The target is a DAK2 domain-containing protein from Chloroflexota.

Target sequence, possibly a single domain of the protein: MAIDTARVEVLRKKPIDGLVFKRLVDAGVTWLRTNKDIVNALNVFPVPDGDTGTNMTLTLQAAWNEIKDLGTHNLGEMAAAVSKGALMGARGNSGVITSQILRGFSRGVHEKSVLDKEALVKAFGEARDTAYKGSSAPWRGRS

Starting nanobody, numbered sequentially along the chain: EVQLVESGGGVVQPGGSLRLSCVASRITVSLTFMAWYRQTPGNQRDWLATIFPLDETDYADSVKGRFTVSRDNAKNTVYLQMNSLRPEDTALYYCRDMNKDYWGQGTLVTVSS

Structure prediction before any mutation:
């Protein structure tokens, strides 16, 4: 697969801070809003409900509403605001899971101003663990 | 047609405790993502805690260590135990079914001397 080397080099040189993360959230909302019918049609995973794309879009839109006027460069602060908005607006199984992923990510970058390698590993680990709460996460154990 | 009825609110002094109840009908709370929120006048509702179907719990940092969410499946009821209450905990407290996005009418908690 051919990759645009110039675009890859630009991304590697620019740290992912709060404002870059905000742009990623905006792009995610836009993509889901545009493609929600396709995502709804793909809801053959464990519990089909036909509303997966719609509920994820509503959840991310609520997160966007929380951050639309927030201008911090601090990744941890922006991620915390994204998580707050997502928790307020989460609905349905897919929306709640989305909000838990965002909350786990926020916890993983809590003290970080930019996304570095350590933050990335911790944030995905926290997001995975939070998304698996109350389901099949044997290494966490319910106890 | 989900119905959520909160109760247990009242007036309490700083440092005191209250337990809120949320009795649910037409859903099974043990199979549902149940959550507590609160709202002060002029502000958005703030998420406080969620209890998951397998009894995992998660809390907002502002209440972690002071508030505990639990449920009684036989009574189809979710609880919020609130300890070490502060004046800033004064709010209308709501129970929510996050799966279907249904809210109760709320129960008022006032923390004042």
């Amino acid at each position: 697969m051919a990759i645009d080397t110039a675009r890859v080099e630009v991304l590697r040189k620019k740290p992912i801070d709060g404002l870059v993360f905000k742009r990623l959230v905006d792009a995610g909302v836009t993509w889901l809003r545009t493609n929600k019918d396709i995502v709804n049609a793909l809801n053959v995973f464990p519990v089909p409900d036909g509303d997966t794309g719609t509920n994820m879009t509503l959840t991310l839109q609520a997160a966007w509403n929380e951050i639309k006027d927030l201008g911090t460069h601090n990744l941890g602060e922006m991620a915390a605001a994204v998580s707050k908005g997502a928790l307020m607006g989460a609905r349905g199984n897919s929306g709640v899971i989305t909000s838990q992923i965002l909350r786990g990510f926020s916890r993983g970058v809590h003290e970080k101003s930019v996304l570095d390698k350590e933050a990335l590993v911790k944030a995905f680990g926290e997001a995975r663990d939070t998304a698996y709460k109350g389901s099949s996460a044997p290494w966490r154990g319910r106890s | 047609e989900v119905q959520l009825v909160e109760s247990g609110g009242g007036v309490v002094q700083p440092g005191g405790s209250l337990r809120l109840s949320c009795v649910a009908s037409r859903i099974t709370v043990s199979l549902t993502f149940m959550a507590w929120y609160r709202q002060t006048p002029g502000n958005q509702r703030d998420w406080l805690a969620t209890i998951f179907p397998l009894d995992e719990t998660d809390y907002a940092d502002s209440v972690k260590g002071r508030f505990t969410v639990s449920r009684d499946n036989a009574k189809n009821t979710v609880y919020l135990q609130m300890n070490s209450l502060r004046p800033e905990d004064t709010a209308l407290y709501y129970c929510r079914d996050m799966n279907k996005d249904y809210w109760g009418q709320g129960t008022l908690v006032t923390v004042s001397s």

All structures and outcomes here are computed predictions, and none has been confirmed by experiment.

Problem: What happens when D58W puts a tryptophan into CDR2 of the starting binder?

Solution: The variant underperforms in silico by a wide margin, and the starting design remains the reference. Binder Asp58 forms salt bridges with target Arg103 and Lys133, whereas with tryptophan the binder cannot be placed reliably. A bulky, neutral ring is probably a poor partner for these positive charges.

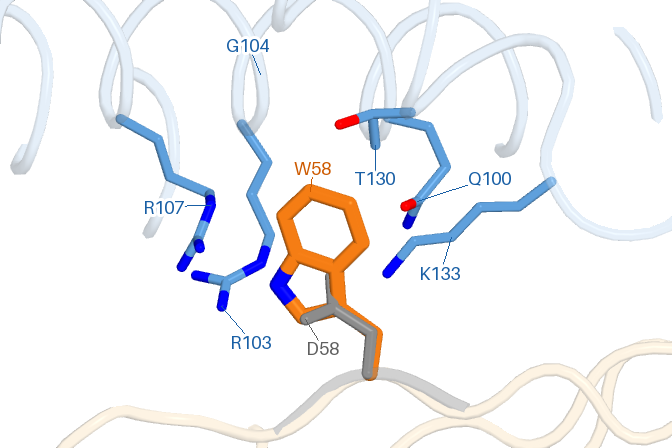
D58W, overlaid on the earlier pose near target Arg103 and Lys133, with the old side chain gray, the new one orange and target residues blue. Throughout, dashed lines are the polar contacts of just the one model drawn; the text counts only contacts that most of the models share.

Problem: How does the binder respond to L54D, which trades a CDR2 leucine for an acid?

Solution: The substitution is predicted to strengthen binding greatly, and it enters the reference. Binder Leu54 has no consistent contact, and Asp54 only grazes target Lys133. The binder also shifts, and its Met98 now rests against target Ala90. An acid may suit the nearby lysine, but so faint a contact does not explain a gain this large.

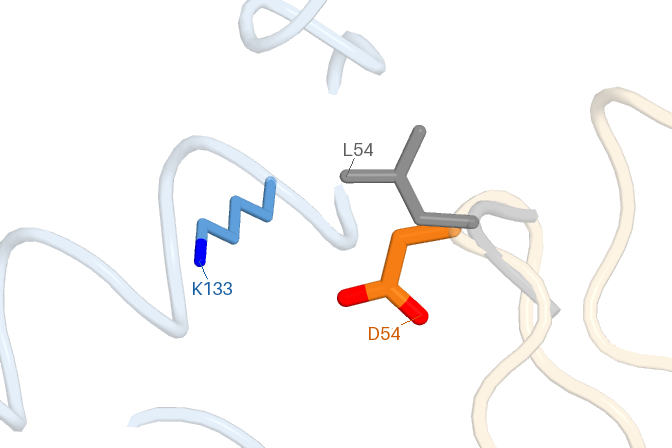
L54D beside target Lys133, with the old binder overlaid on the new pose.

Problem: With Asp54 in place, what does F52N in CDR2 do?

Solution: The predicted effect is negative, so Phe52 stays. The binder's ring lies against target Leu87, Gln100 and Arg103, while asparagine keeps only a marginal contact with Arg103. The short, polar side chain seems unable to cover the same surface.

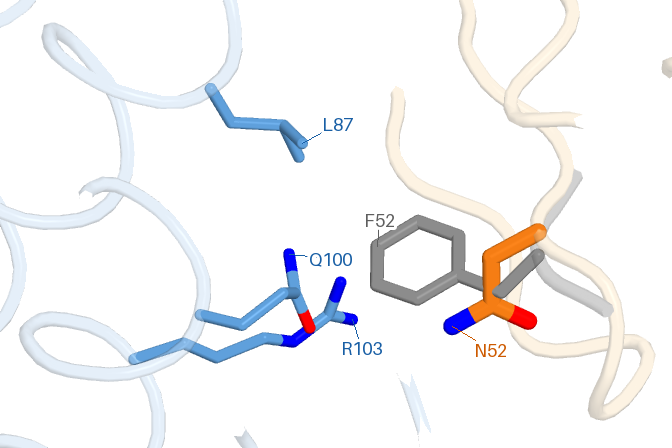
F52N with target Leu87, Gln100 and Arg103.

Problem: In CDR3, how does N99F compare with the reference?

Solution: It is a far poorer predicted binder and is set aside. Binder Asn99 hydrogen-bonds to target Asn93 both backbone to backbone and through a further link, and the phenylalanine variant has no dependable binding position. Its ring offers no hydrogen-bonding group and may crowd this close approach of the chains.

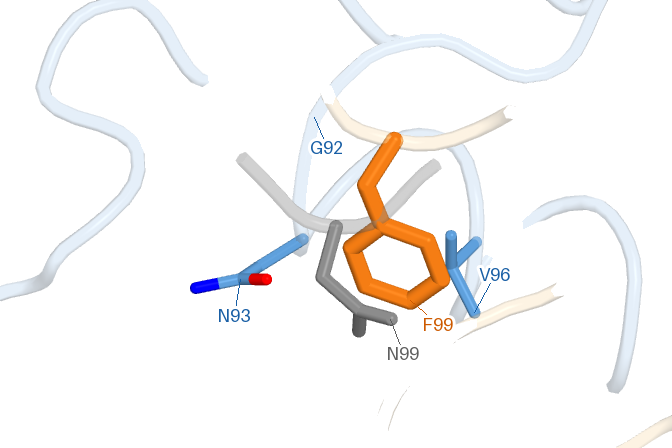
N99F near target Gly92, Asn93 and Val96.

Problem: What follows from D101T, which replaces a CDR3 acid with a neutral side chain?

Solution: This step is predicted to destabilize the complex severely, and Asp101 is retained. The aspartate forms a salt bridge with target Arg91, which threonine hardly reaches. The binder shifts, and its Phe33 leaves target Gln100 and Gly134. Binder Tyr37 moves its hydrogen bond from the backbone of target Met88 to that of Leu87, and joins binder Arg45 in packing against Met88. The salt bridge plausibly helps hold the whole orientation.

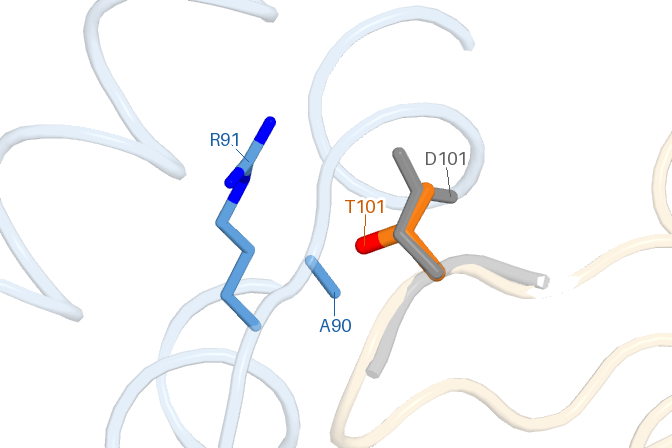
D101T near target Ala90 and Arg91, with the old binder overlaid on the new pose.

Problem: R96K exchanges one positive CDR3 residue for another, but with what result?

Solution: The variant falls far short of the reference in silico and is dropped. Binder Arg96 hydrogen-bonds to the backbone of target Ala90; with lysine, no trustworthy arrangement of the complex emerges. Since the charge is unchanged, arginine's reach and flat, hydrogen-donating guanidinium group are probably what count.

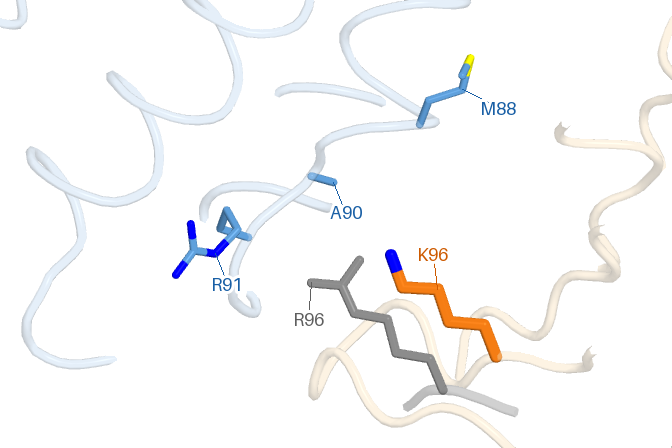
R96K near target Met88, Ala90 and Arg91.

Problem: Back in CDR2, how does valine fare in F52V?

Solution: Binding is predicted to weaken, and the reference stands. Like asparagine, valine at binder position 52 loses target Leu87 and Gln100 and only brushes Arg103. Being nonpolar is apparently insufficient when the side chain is this short.

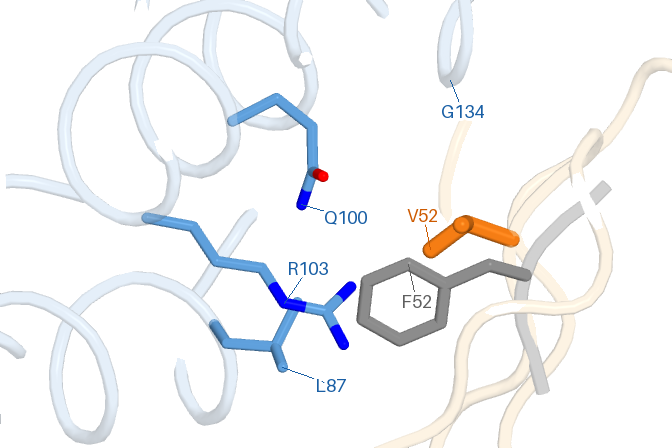
F52V with target Leu87, Gln100 and Arg103.

Problem: And what of leucine at the same position, in F52L?

Solution: It too underperforms in silico, leaving Phe52 in place. Binder Leu52 makes only glancing contact with target Gln100 and Arg103, and misses Leu87. Every replacement so far has lost Leu87, which suggests that reaching it matters.

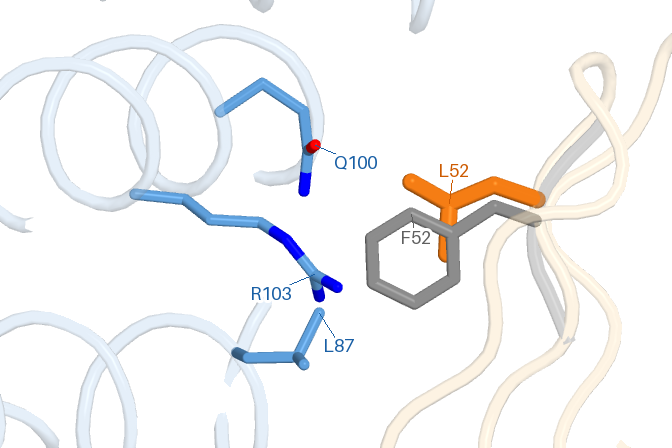
F52L with target Leu87, Gln100 and Arg103.

Problem: What is the effect of T50Y, which enlarges another CDR2 side chain?

Solution: The predicted effect is strongly negative, so the binder keeps Thr50. The threonine sits against target Leu87, whereas the tyrosine variant cannot be positioned with confidence. A likely reason is that the space is already filled and cannot take an aromatic ring.

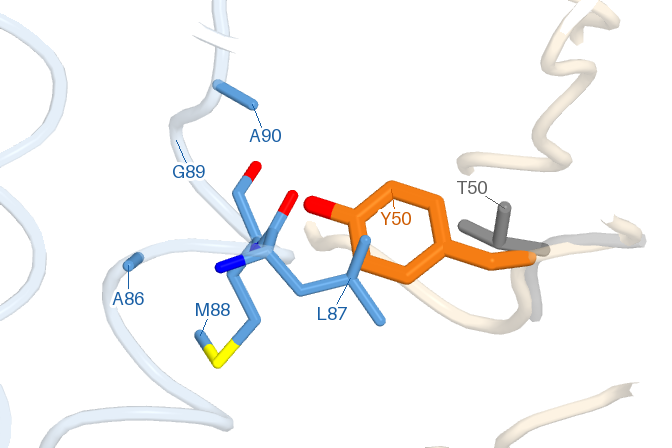
T50Y, overlaid on the earlier pose near target Leu87 and Met88.

Problem: How does methionine compare with phenylalanine in the CDR2 substitution F52M?

Solution: The variant outperforms the reference in silico and replaces it. Binder Met52 keeps the packing against target Leu87 and Arg103, though it gives up Gln100. Its long, unbranched chain seems to span a gap that asparagine, valine and leucine cannot. Flexibility may give it a closer fit than the ring, but the contacts alone do not explain the advantage.

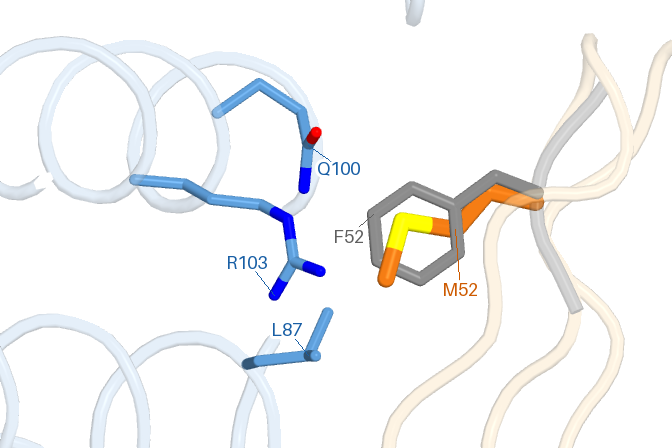
F52M with target Leu87, Gln100 and Arg103.

Problem: With Asp54 and Met52 carried forward, what does D101P do in CDR3?

Solution: It is predicted to weaken binding sharply and is not kept. Proline cannot form the salt bridge between binder Asp101 and target Arg91, and the modelled complex becomes unreliable. Proline may also strain the loop, but the similar result with threonine points to the missing charge as a shared cause.

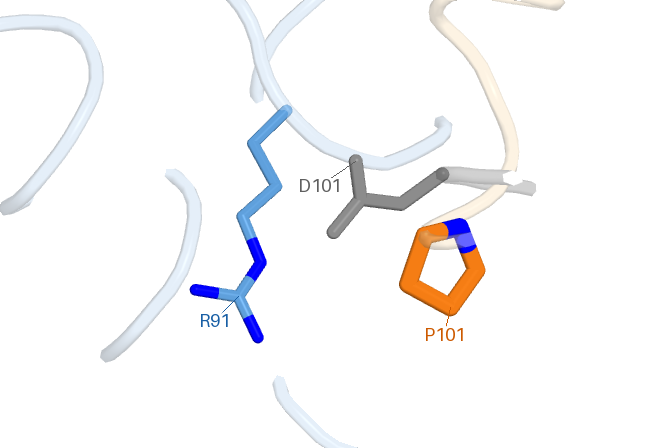
D101P, overlaid on the earlier pose beside target Arg91.

Problem: What comes of adding a hydroxyl group in CDR1 through F33Y?

Solution: The result is a poorer predicted binder, and Phe33 remains. The binder's phenylalanine touches target Leu87, Val96, Gln100 and Gly134. Tyrosine keeps the last three and adds a hydrogen bond to Gln100, but loses Leu87. The new bond apparently fails to repay the lost packing or the cost of taking a hydroxyl out of water.

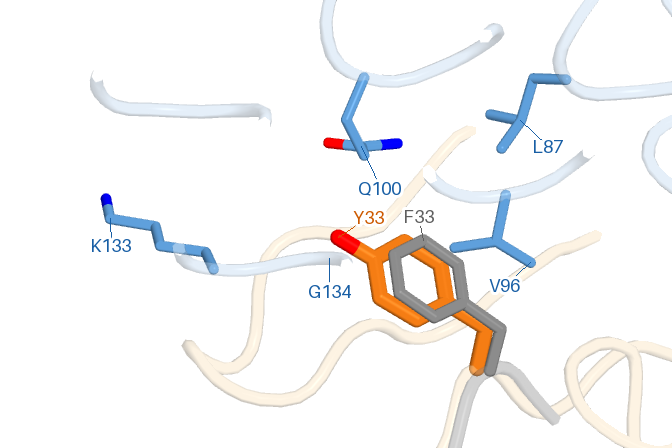
F33Y among target Leu87, Val96, Gln100 and Gly134.

Problem: D58E lengthens a CDR2 acid by one carbon, so how does it compare?

Solution: The predicted effect is about neutral, and Asp58 stays. In this reference the aspartate packs against target Lys84 and Leu87 and forms salt bridges with Lys84 and Arg103. Glutamate loses Lys84 but keeps Leu87 and the Arg103 bridge, while binder Glu56 gains packing against Arg103. Preserving that charge pair may be why glutamate is tolerated where tryptophan is not.

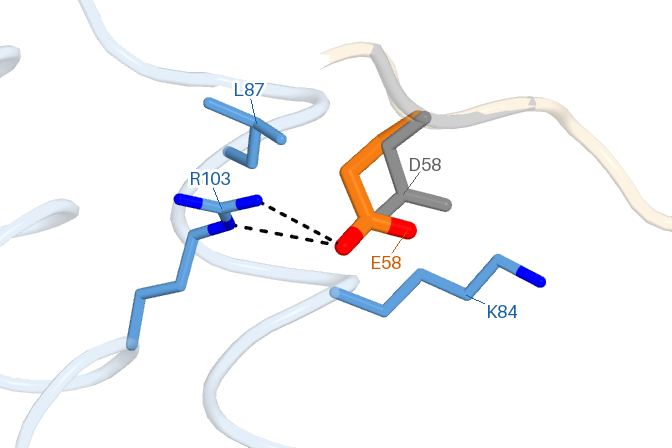
D58E with target Lys84, Leu87 and Arg103.

Problem: What happens when D54Y changes CDR2 position 54 again, now to an aromatic residue?

Solution: This step is predicted to stabilize the complex, and Tyr54 joins Met52 in the reference. Where binder Asp54 only skims target Lys133, tyrosine lies against Gln100, Lys133 and Gly134 and hydrogen-bonds to Gln100. The ring and hydroxyl probably supply packing and a polar link together. A negative charge is therefore not required here, although both favorable replacements have a polar group that the original leucine lacks.

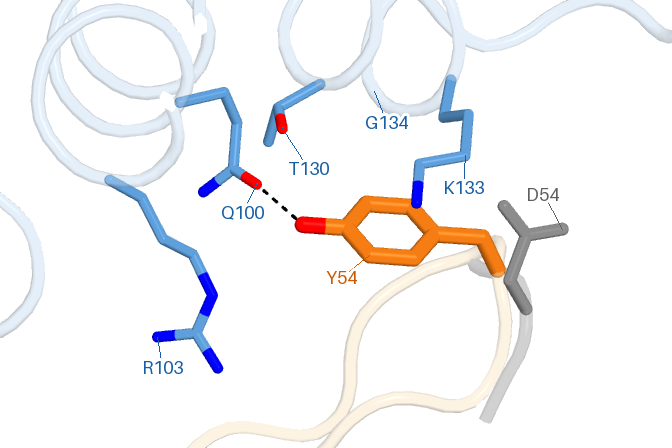
D54Y with target Gln100, Lys133 and Gly134.

Problem: With Tyr54 now nearby in CDR2, how does D58E fare?

Solution: Predicted binding is again essentially unchanged, and the reference keeps Asp58. Both acids at this binder position rest on target Leu87 and form a salt bridge with Arg103. Glutamate adds packing against Arg103 without evident benefit, suggesting that charge matters more than exact length.

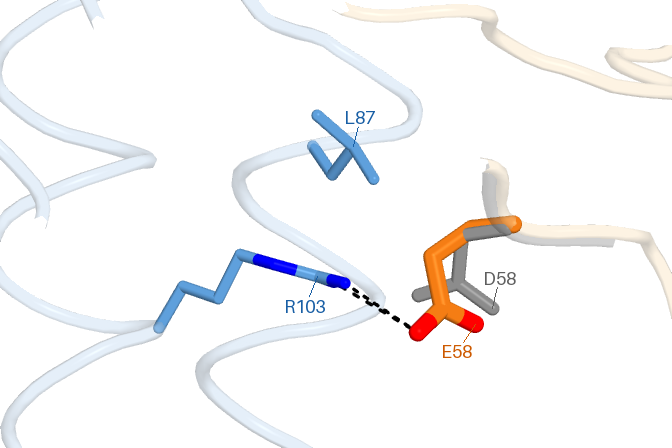
D58E with target Leu87 and Arg103.

Problem: What does the branched side chain introduced by M98I do in CDR3?

Solution: The variant performs about as well as the reference in silico, and Met98 is retained. Either binder residue packs against target Ala90 and makes a backbone-to-backbone hydrogen bond with Gly92. Isoleucine also reaches target Val96, to no clear advantage. The backbone bond does not need a particular side chain, which may explain the tolerance.

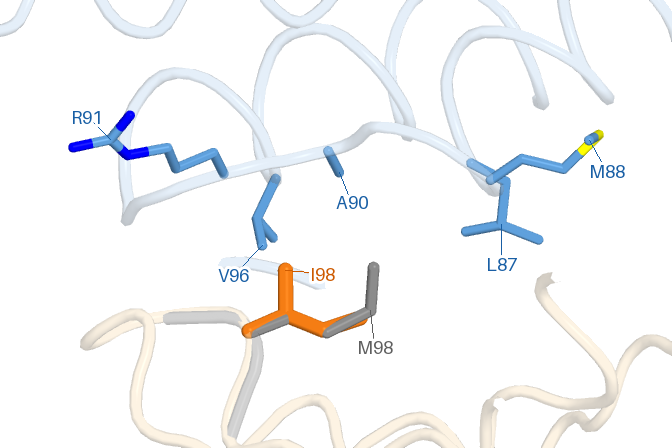
M98I near target Ala90, Arg91 and Val96.

Problem: How does the complex respond to M52T in CDR2?

Solution: The predicted effect is large and negative, so Met52 stays. Threonine loses target Leu87 and scarcely meets Arg103, like the other short side chains tried here. Binder Tyr54 also loses its hydrogen bond to target Gln100 and its packing on Gln100 and Gly134, bonding instead to the backbone of Lys133. Methionine may thus help position the tyrosine as well as making contacts of its own.

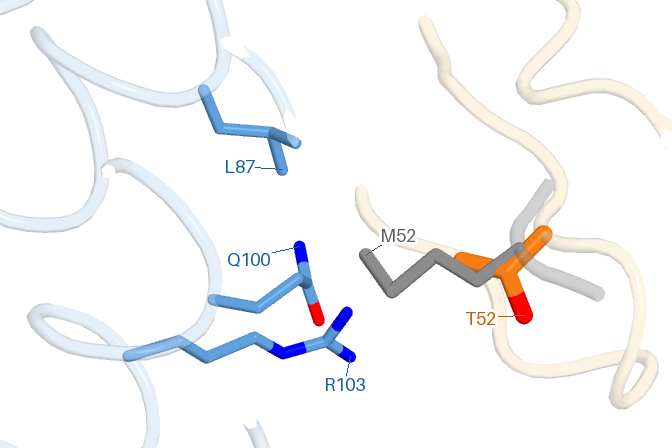
M52T with target Leu87, Gln100 and Arg103.

Problem: What is the consequence of L31T, a smaller and more polar residue in CDR1?

Solution: The substitution is predicted to leave binding much as it is, and the reference keeps Leu31. The leucine rests against target Pro138, while threonine has no lasting contact with the target. That patch appears to contribute little.

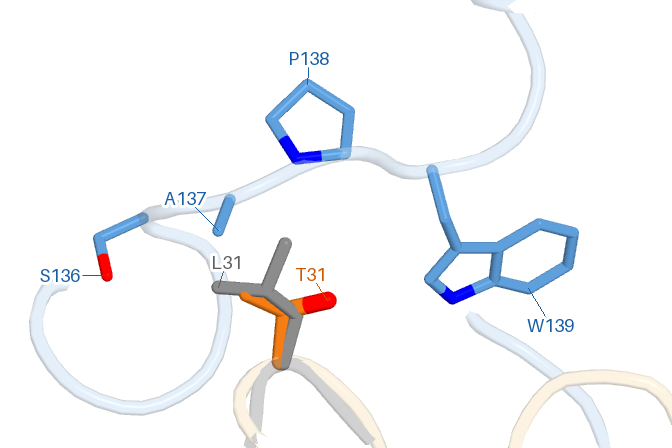
L31T near target Ser136, Pro138 and Trp139.

The best design overall carries F52M and L54Y, the latter reached by way of aspartate. It is a far better predicted binder than the starting design, and its interface is modelled with confidence.

Final sequence: EVQLVESGGGVVQPGGSLRLSCVASRITVSLTFMAWYRQTPGNQRDWLATIMPYDETDYADSVKGRFTVSRDNAKNTVYLQMNSLRPEDTALYYCRDMNKDYWGQGTLVTVSS

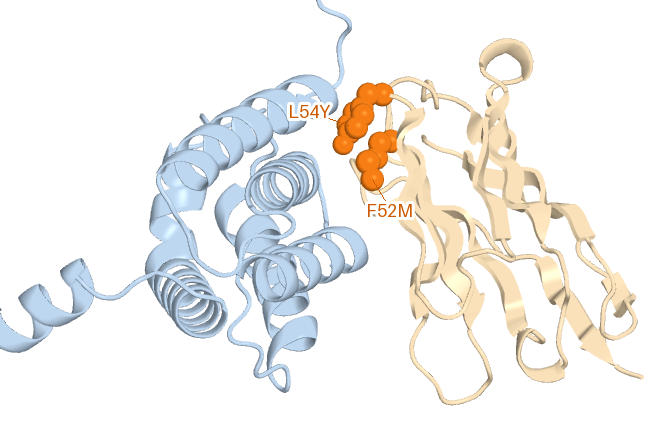
The whole final complex, with the target pale blue, the binder pale orange and the side chains that differ from the start as orange spheres.

What, then, does this target want from a binder? Along the target stretch from Ala90 to Asn93, the predictions favor precise polar pairing by CDR3: Arg96 to the backbone of Ala90, Asn99 to Asn93, and Asp101 to Arg91. Binder position 98 bonds to target Gly92 through its backbone and accepts methionine or isoleucine.

Around target Leu87, Val96 and Gln100, they favor carefully sized side chains on the binder: a compact Thr50, a long and flexible Met52, a plain phenylalanine at 33, and Tyr54, which both packs and hydrogen-bonds. Target Arg103 is best met by an acid at binder position 58, either aspartate or glutamate. In the final model, binder Glu56 also pairs with target Arg103, Arg107 and Lys133, while framework residues Tyr37, Trp47 and Asp61 engage the target between Lys84 and Met88, though these four positions are untested. Binder position 31 appears to matter little.

The predictions argue against large rings at binder positions 50, 58 and 99, short or branched aliphatic and small polar side chains at 52, a hydroxyl at 33, lysine at 96, and removing the acid at 101. An added contact is not enough to justify a substitution if it costs the packing or charge pairing already in place.